The starting design is a 113-residue nanobody, modelled against a largely helical face of CarH, a bacterial HTH-type transcriptional repressor.

Target sequence: MRRSPLYNGGSMSIGAVSALTGVEVHTLRYWEKEFSEFLKPKRTGGKQRRYSADDVTLILEIKRLLKQEMYSIAGARRVLAQSYRDSTSARTAA

Starting nanobody: EVQLVESGGGVVQPGGSLRLSCVASRIISSIRGLAWYRQTPGNQRDWLATIYSNGDTLYADSVKGRFTVSRDNAKNTVYLQMNSLRPEDTALYYCRDTLYDYWGQGTLVTVSS

Computed backbone of the complex, before any changes:
Amino acid sequence: MRRSPLYNGGSMSIGAVSALTGVEVHTLRYWEKEFSEFLKPKRTGGKQRRYSADDVTLILEIKRLLKQEMYSIAGARRVLAQSYRDSTSARTAA
Amino acid sequence: EVQLVESGGGVVQPGGSLRLSCVASRIISSIRGLAWYRQTPGNQRDWLATIYSNGDTLYADSVKGRFTVSRDNAKNTVYLQMNSLRPEDTALYYCRDTLYDYWGQGTLVTVSS
Repeated sequence: MRRSPLYNGGSMSIGAVSALTGVEVHTLRYWEKEFSEFLKPKRTGGKQRRYSADDVTLILEIKRLLKQEMYSIAGARRVLAQSYRDSTSARTAA
Repeated sequence: EVQLVESGGGVVQPGGSLRLSCVASRIISSIRGLAWYRQTPGNQRDWLATIYSNGDTLYADSVKGRFTVSRDNAKNTVYLQMNSLRPEDTALYYCRDTLYDYWGQGTLVTVSS
């Protein structure tokens, strides 16, 4: 069952997110690829990325894991997967 | 897991002010993003504002200039200061940990005309 409808606020360009988070645009593009299971900004019909306020939360967590805690990409991905799964409870697939 | 408890809701006249509180069960500075939402019956929850662990804030256009989100780490609390309240601000107000998607139970604000 999908979660209840929720307005996920904010619609920011990659440049605005870069300014807000202090993460360079090229690094944000790289992280979209490396963390694609978590970081999924929407695209306009013109291919422009649109980040939500929730996307900024995730970018700051990725930044902390890689820059402050010094995890590898693989390590950071594992941490996010465990945290995300813990918050949603175990789901069973048949 | 984090528990979030909102308080400070009540009845206020138009033009009045209220401050809502969101108390967290773990250290508030470790929460990457904490957001305020509101909901009226039959509608989706509307995002109002987010405060991030780095201290930055974002606001929805509908409340910019009237609402201010802030954090007091010593009290393990995030606040929503609401000024110049209008009848359309009447709603159930929630706080949310946006990384893990934990919600409080809400606090009711009524702005009577």

Numbering runs sequentially along each chain, not by an antibody scheme. All three binder CDRs meet the target helix running from Ala53 to Arg64. CDR3 also reaches the target's Ser83 and Ser87, while framework aromatics rest near its N-terminus.

Structures and changes in binding alike are predicted here, never measured. Each variant is built on, and compared with, the best design so far, called the reference.

## Leucine at 98

What does T98L do in CDR3? Predicted affinity falls sharply. The binder's Thr98 hydrogen-bonds to the target's Thr57, and with leucine the complex cannot be modelled reliably. The missing hydroxyl, the extra bulk or both may be responsible.

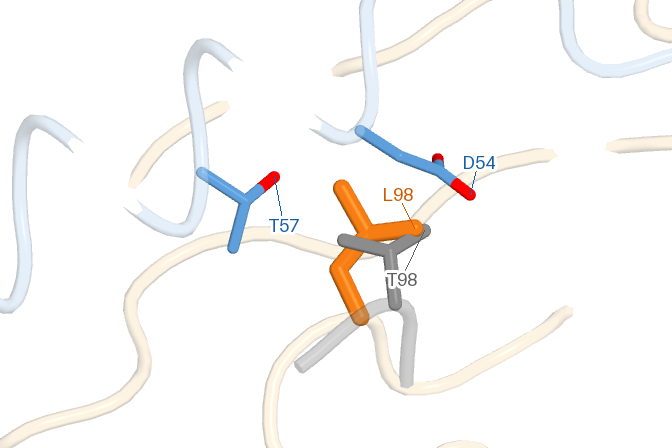
T98L overlaid on the reference pose near Asp54 and Thr57, with the old side chain gray, the new one orange and target residues blue. Dashes in these pictures mark polar contacts in a single prediction; a bond that most other predictions lack is treated as absent in the text.

## The CDR3 tyrosines

How does Y100V+Y102T fare? Predicted affinity hardly moves. Both tyrosines lie against the target's Ser87, and Tyr100 also meets its Ser83. Val100 instead hydrogen-bonds to Ser87 through its backbone, while Thr102 finds no lasting partner. These rings seem dispensable, but the reference stays.

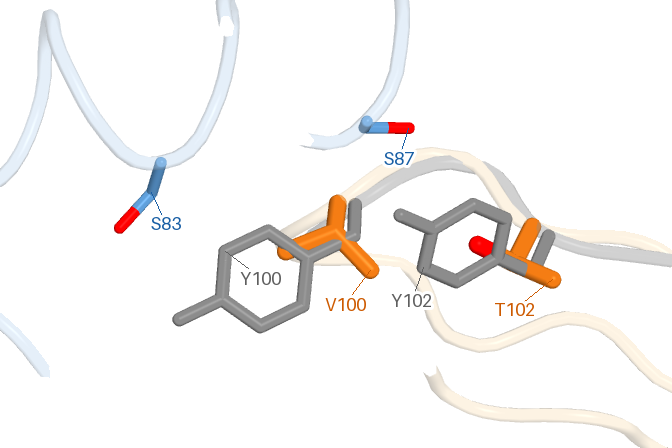
Y100V+Y102T beside the target's Ser83 and Ser87.

## Positions 52 and 96

What about Y52F+R96Y? This is expected to be a much weaker binder, with no dependable placement on the target. In the reference, CDR2's Tyr52 hydrogen-bonds to the backbone of target Ala53, and CDR3's Arg96 forms a salt bridge with target Asp54. Both interactions are removed together, so neither can yet be blamed.

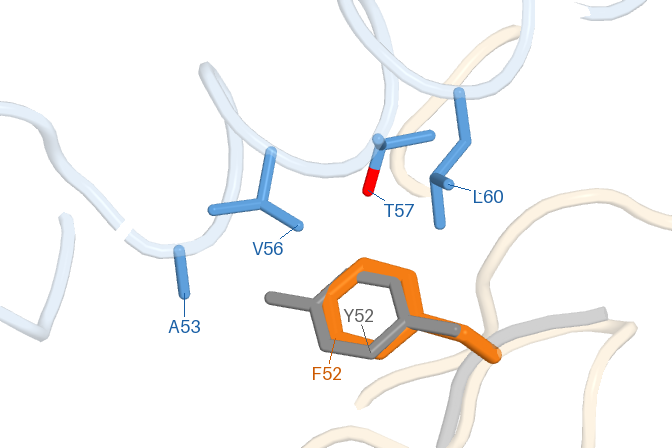
Y52F overlaid on the reference pose, with the target's Ala53, Val56, Thr57 and Leu60.

## Tryptophan at 101

Where does D101W lead? Predicted affinity drops steeply, and the binding arrangement becomes uncertain. CDR3's Asp101 pairs with the target's Arg3. A large neutral ring cannot make that salt bridge and may also disturb the loop.

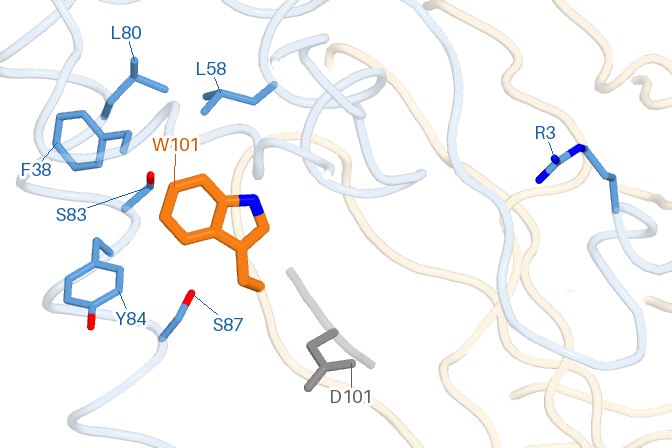
D101W with target residues including Arg3, Phe38, Leu58 and Tyr84.

## Phenylalanine at 52

What does Y52F do alone? Predicted affinity rises, and this variant becomes the reference. The ring gives up its hydrogen bond to target Ala53 and nestles against Leu20, Ala53, Val56 and Leu60. Elsewhere, the binder's Tyr37 gains a hydrogen bond to the backbone of target Tyr7.

Burying a hydroxyl costs its interactions with water, and on this nonpolar patch the old hydrogen bond may not repay that cost. The result also points to R96Y as the likely trouble in the earlier pair.

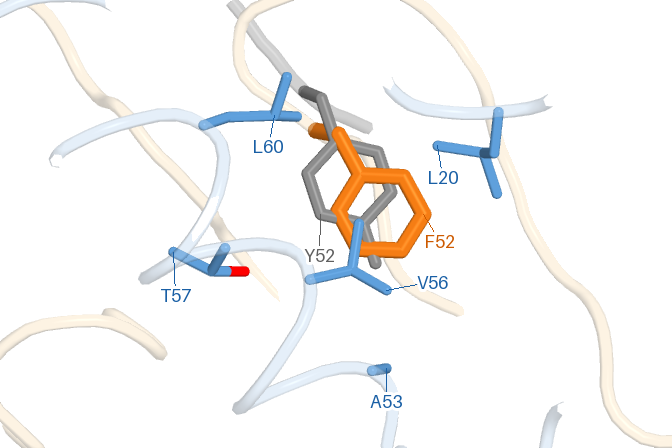
Y52F among the target's Leu20, Ala53, Val56, Thr57 and Leu60.

## Position 98 alongside Phe52

And T98L on this reference? Again it is expected to be a far weaker binder. Leucine cannot make the binder threonine's hydrogen bond to target Thr57, and no trustworthy complex emerges, so Phe52 offers no rescue.

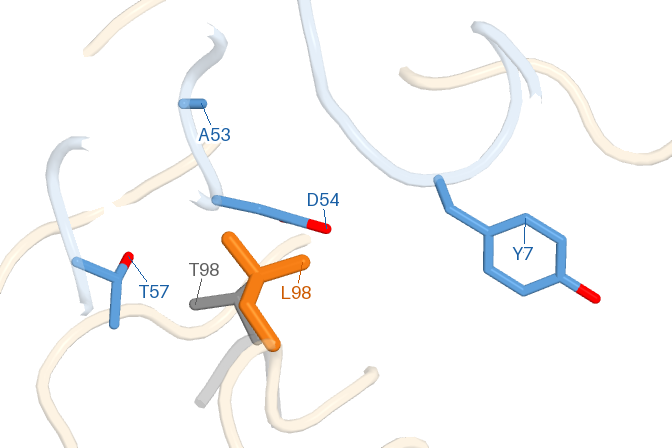
T98L overlaid on the reference pose near the target's Tyr7, Ala53, Asp54 and Thr57.

## Positions 32 and 56

What happens with R32I+D56N? The variant is expected to be a stronger binder, and both mutations join the reference. CDR1's Arg32 forms a salt bridge with target Glu61 but also lies near the like-charged Arg64. Ile32 trades both for close contact with the target's Thr57 and Leu60.

In CDR2, Asn56 keeps aspartate's contact with target Leu20 and adds a hydrogen bond to its backbone, plausibly because an amide can donate where a carboxylate cannot. Either mutation, or both, could account for the gain.

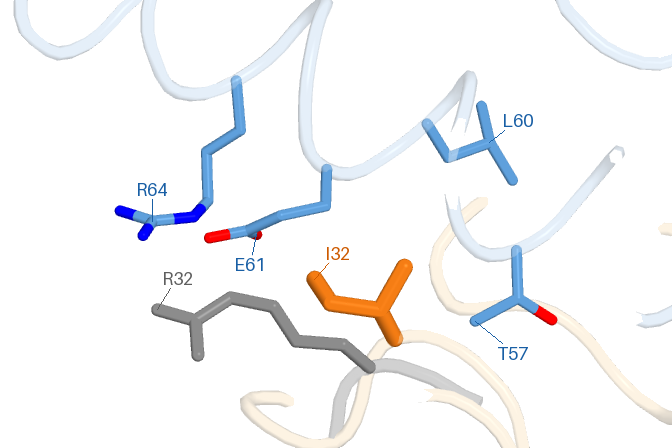
R32I with the target's Thr57, Leu60, Glu61 and Arg64.

## Positions 57 and 102

How does T57L+Y102W compare? Predicted affinity is about level. The binder's own Thr57, in CDR2, only grazes target Leu20, and leucine there makes no consistent contact. Trp102 meets the target's Ala90 in place of Ser87 and Arg91. Both positions look peripheral, and neither mutation is kept.

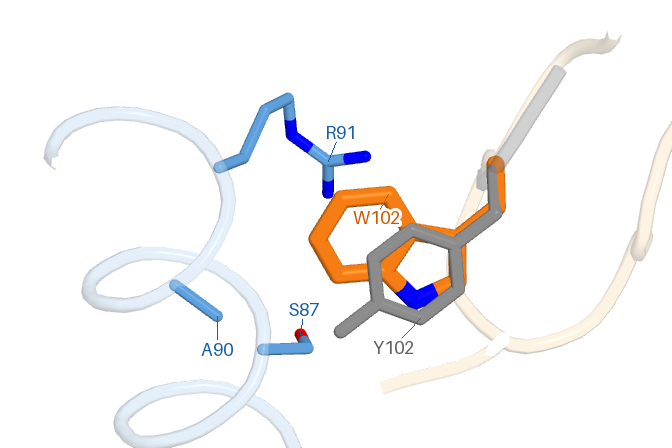
Y102W near the target's Ser87, Ala90 and Arg91.

## Aromatics at 32 and 52

What comes of I32W+F52Y? A large fall in predicted affinity follows. Trp32 leaves target Thr57, lies against Leu60 and Arg64, and hydrogen-bonds to Glu61. Tyr52 recovers its bond to the backbone of target Ala53, while the binder's Asn54 loses touch with Leu60.

Extra hydrogen bonds need not help. Tyrosine has already ranked below phenylalanine here, and tryptophan may crowd its neighbours, but their shares cannot be separated.

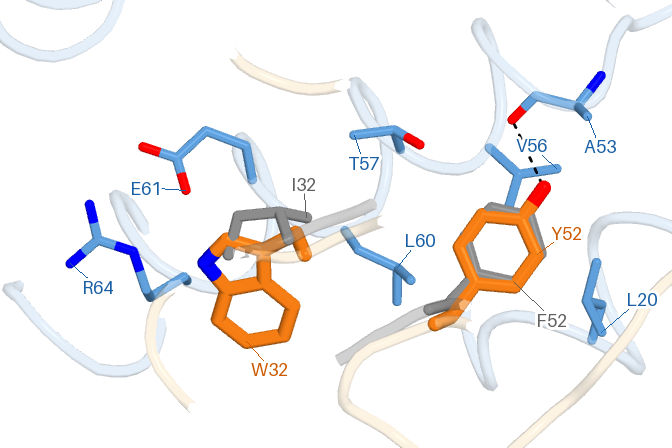
I32W+F52Y with target residues including Ala53, Thr57, Leu60, Glu61 and Arg64.

## Glycine at 98

What is the effect of T98G? It is expected to be a weaker binder. Glycine loses the hydrogen bond to target Thr57 and merely brushes that residue and Asp54. The binder's Tyr37 also lets go of target Tyr7, despite gains elsewhere. Since removing the side chain hurts too, bulk alone probably does not explain leucine's result.

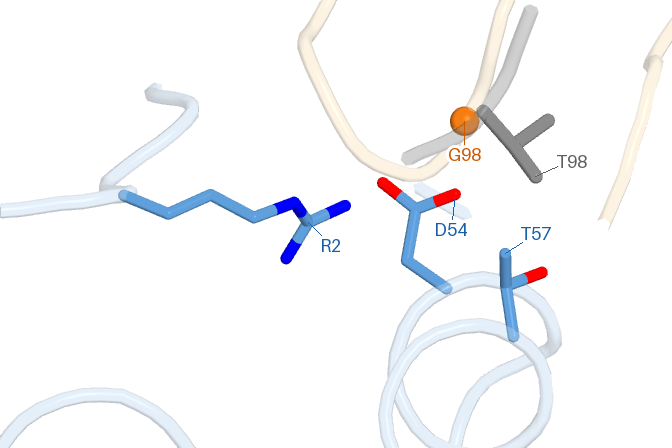
T98G near the target's Arg2, Asp54 and Thr57.

## Serine at 52, isoleucine at 96

How does F52S+R96I turn out? Predicted affinity falls a long way, and the model settles on no convincing arrangement. Serine removes the ring covering the target's Ala53, Val56, Thr57 and Leu60, while isoleucine removes the charge paired with its Asp54. Either loss could be costly.

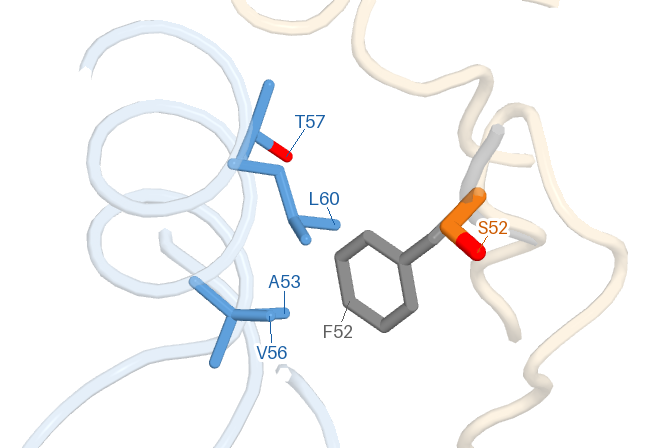
F52S overlaid on the reference pose, with the target's Ala53, Val56, Thr57 and Leu60.

## Alanine at 32, leucine at 98

What does I32A+T98L bring? It is expected to be a much weaker binder, and the nanobody shifts on the target. Ala32 still touches target Thr57 but no longer reaches Leu60. Leu98 presses against the target's Ala53 and Thr57 without the hydrogen bond. T98L is damaging alone, so alanine's own effect remains unknown.

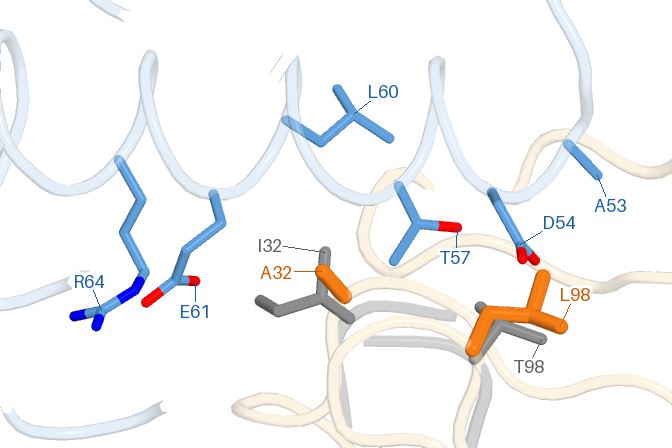
I32A+T98L with target residues including Ala53, Asp54, Thr57 and Leu60.

## Positions 50 and 98

And T50D+T98V? Predicted affinity falls heavily, leaving no reliable picture of the complex. CDR2's Thr50 skims target Ala53, so aspartate might bury a charge beside a nonpolar residue. Val98 keeps threonine's shape but lacks the hydroxyl that bonds to target Thr57. Both may contribute.

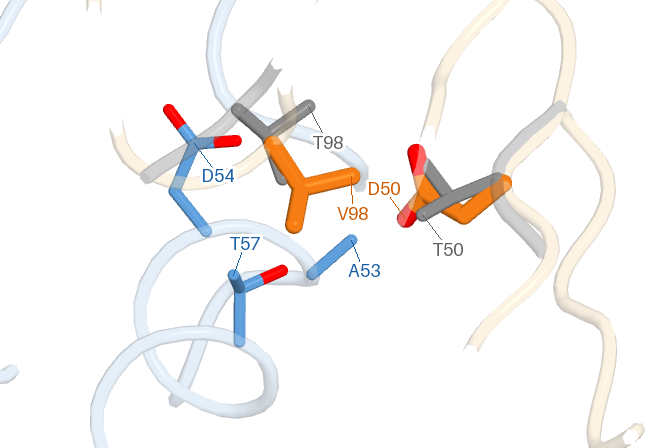
T50D+T98V overlaid on the reference pose near the target's Ala53, Asp54 and Thr57.

## Proline at 52

What follows from F52P? The variant is expected to be a far weaker binder. Where phenylalanine covers the target's Ala53, Val56, Thr57 and Leu60, proline makes only glancing contact with the last two. The binder's Tyr37 and Leu99 lose contacts as well. Proline probably leaves the patch unfilled and may distort CDR2.

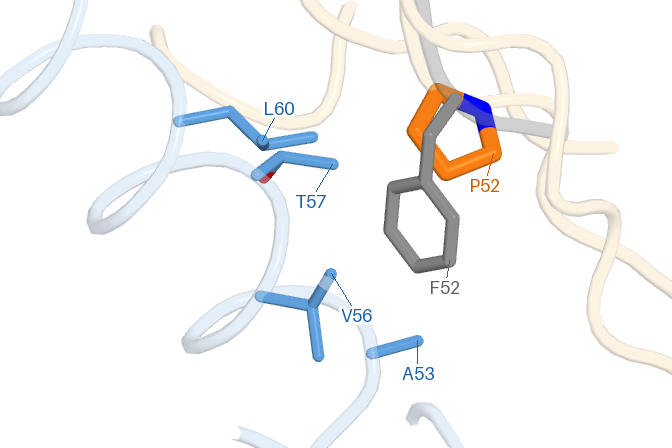
F52P facing the target's Ala53, Val56, Thr57 and Leu60.

## Valine at 32 and 98

How does I32V+T98V perform? Predicted affinity falls. Val32 retains the target's Thr57 and Leu60 and adds Glu61. Val98 rests on target Asp54 and Thr57 and bonds to Arg3 through its backbone, but the hydrogen bond to Thr57 is gone. That loss is a plausible cause, as it is with glycine, though I32V may contribute.

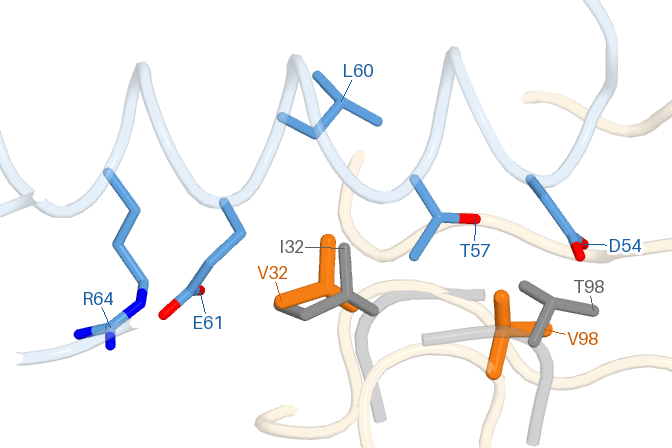
I32V+T98V with the target's Asp54, Thr57, Leu60, Glu61 and Arg64.

## Positions 32 and 53

What about I32W+S53L? Predicted affinity is much lower. Trp32 abandons the target's Thr57 and Leu60 for Glu61 and Arg64. CDR2's Ser53 is just within reach of target Leu60, and leucine there finds no stable partner. Both variants carrying Trp32 fare poorly, which casts suspicion on it, although it is never tested alone.

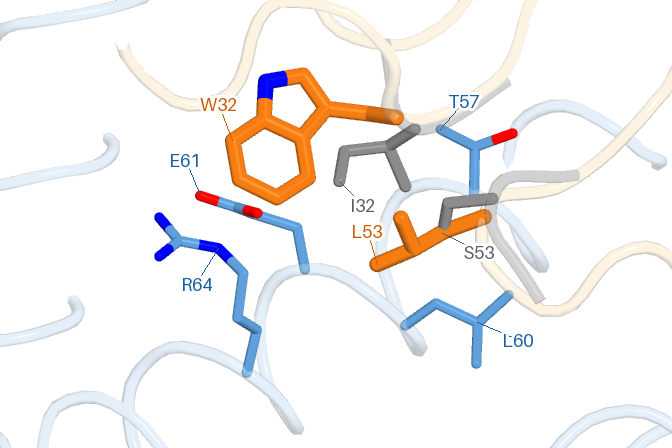
I32W+S53L beside the target's Thr57, Leu60, Glu61 and Arg64.

## Phenylalanine at 102

What does Y102F do? Predicted affinity is essentially unchanged, and the reference stands. The ring keeps the target's Ser87 and Arg91 and adds Ala90, so the hydroxyl appears to matter little.

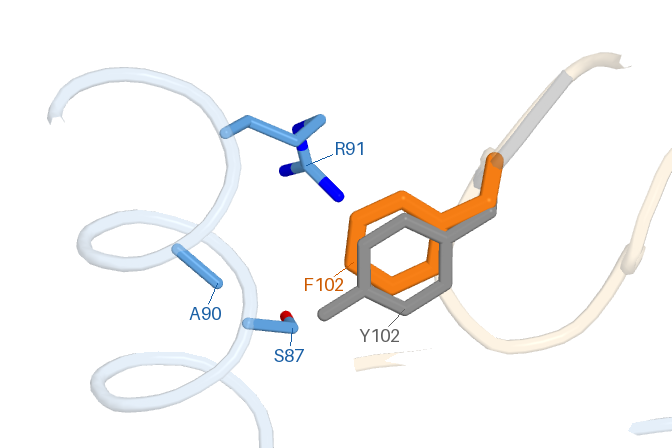
Y102F against the target's Ser87, Ala90 and Arg91.

## What this target wants

The best design carries R32I+Y52F+D56N. It is expected to be a much stronger binder than the start, and its interface is modelled with confidence.

Final nanobody: EVQLVESGGGVVQPGGSLRLSCVASRIISSIIGLAWYRQTPGNQRDWLATIFSNGNTLYADSVKGRFTVSRDNAKNTVYLQMNSLRPEDTALYYCRDTLYDYWGQGTLVTVSS

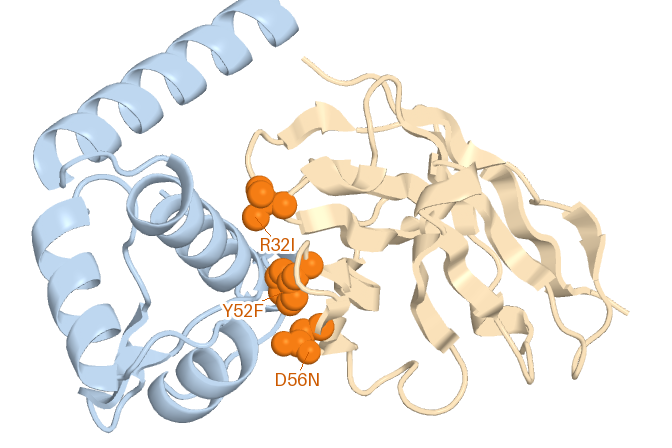
The final complex, with the target pale blue, the binder pale orange and the side chains of R32I+Y52F+D56N as orange spheres.

The predictions favor nonpolar cover for the target's Ala53, Val56, Thr57 and Leu60. At binder position 52, phenylalanine does better than tyrosine and far better than proline. Beside it they favor a medium-sized aliphatic side chain, Ile32, and a neutral amide, Asn56, that bonds to the backbone of target Leu20. The benefit of those two is seen only as a pair.

In CDR3 they favor polar partners: a small hydroxyl-bearing side chain at 98 for target Thr57, and probably arginine at 96 for target Asp54. Every variant replacing either ranks lower. Asp101 also looks worth keeping, although only tryptophan is tried there and its salt bridge is not evident in the final model. The binder's Leu99 and framework aromatics make contacts but go untested.

Binder positions 57, 100 and 102 tolerate the mutations tried, with no predicted gain. The predictions argue against nonpolar replacements or glycine at 98, proline at 52, tryptophan at 101 and, less certainly, tryptophan at 32.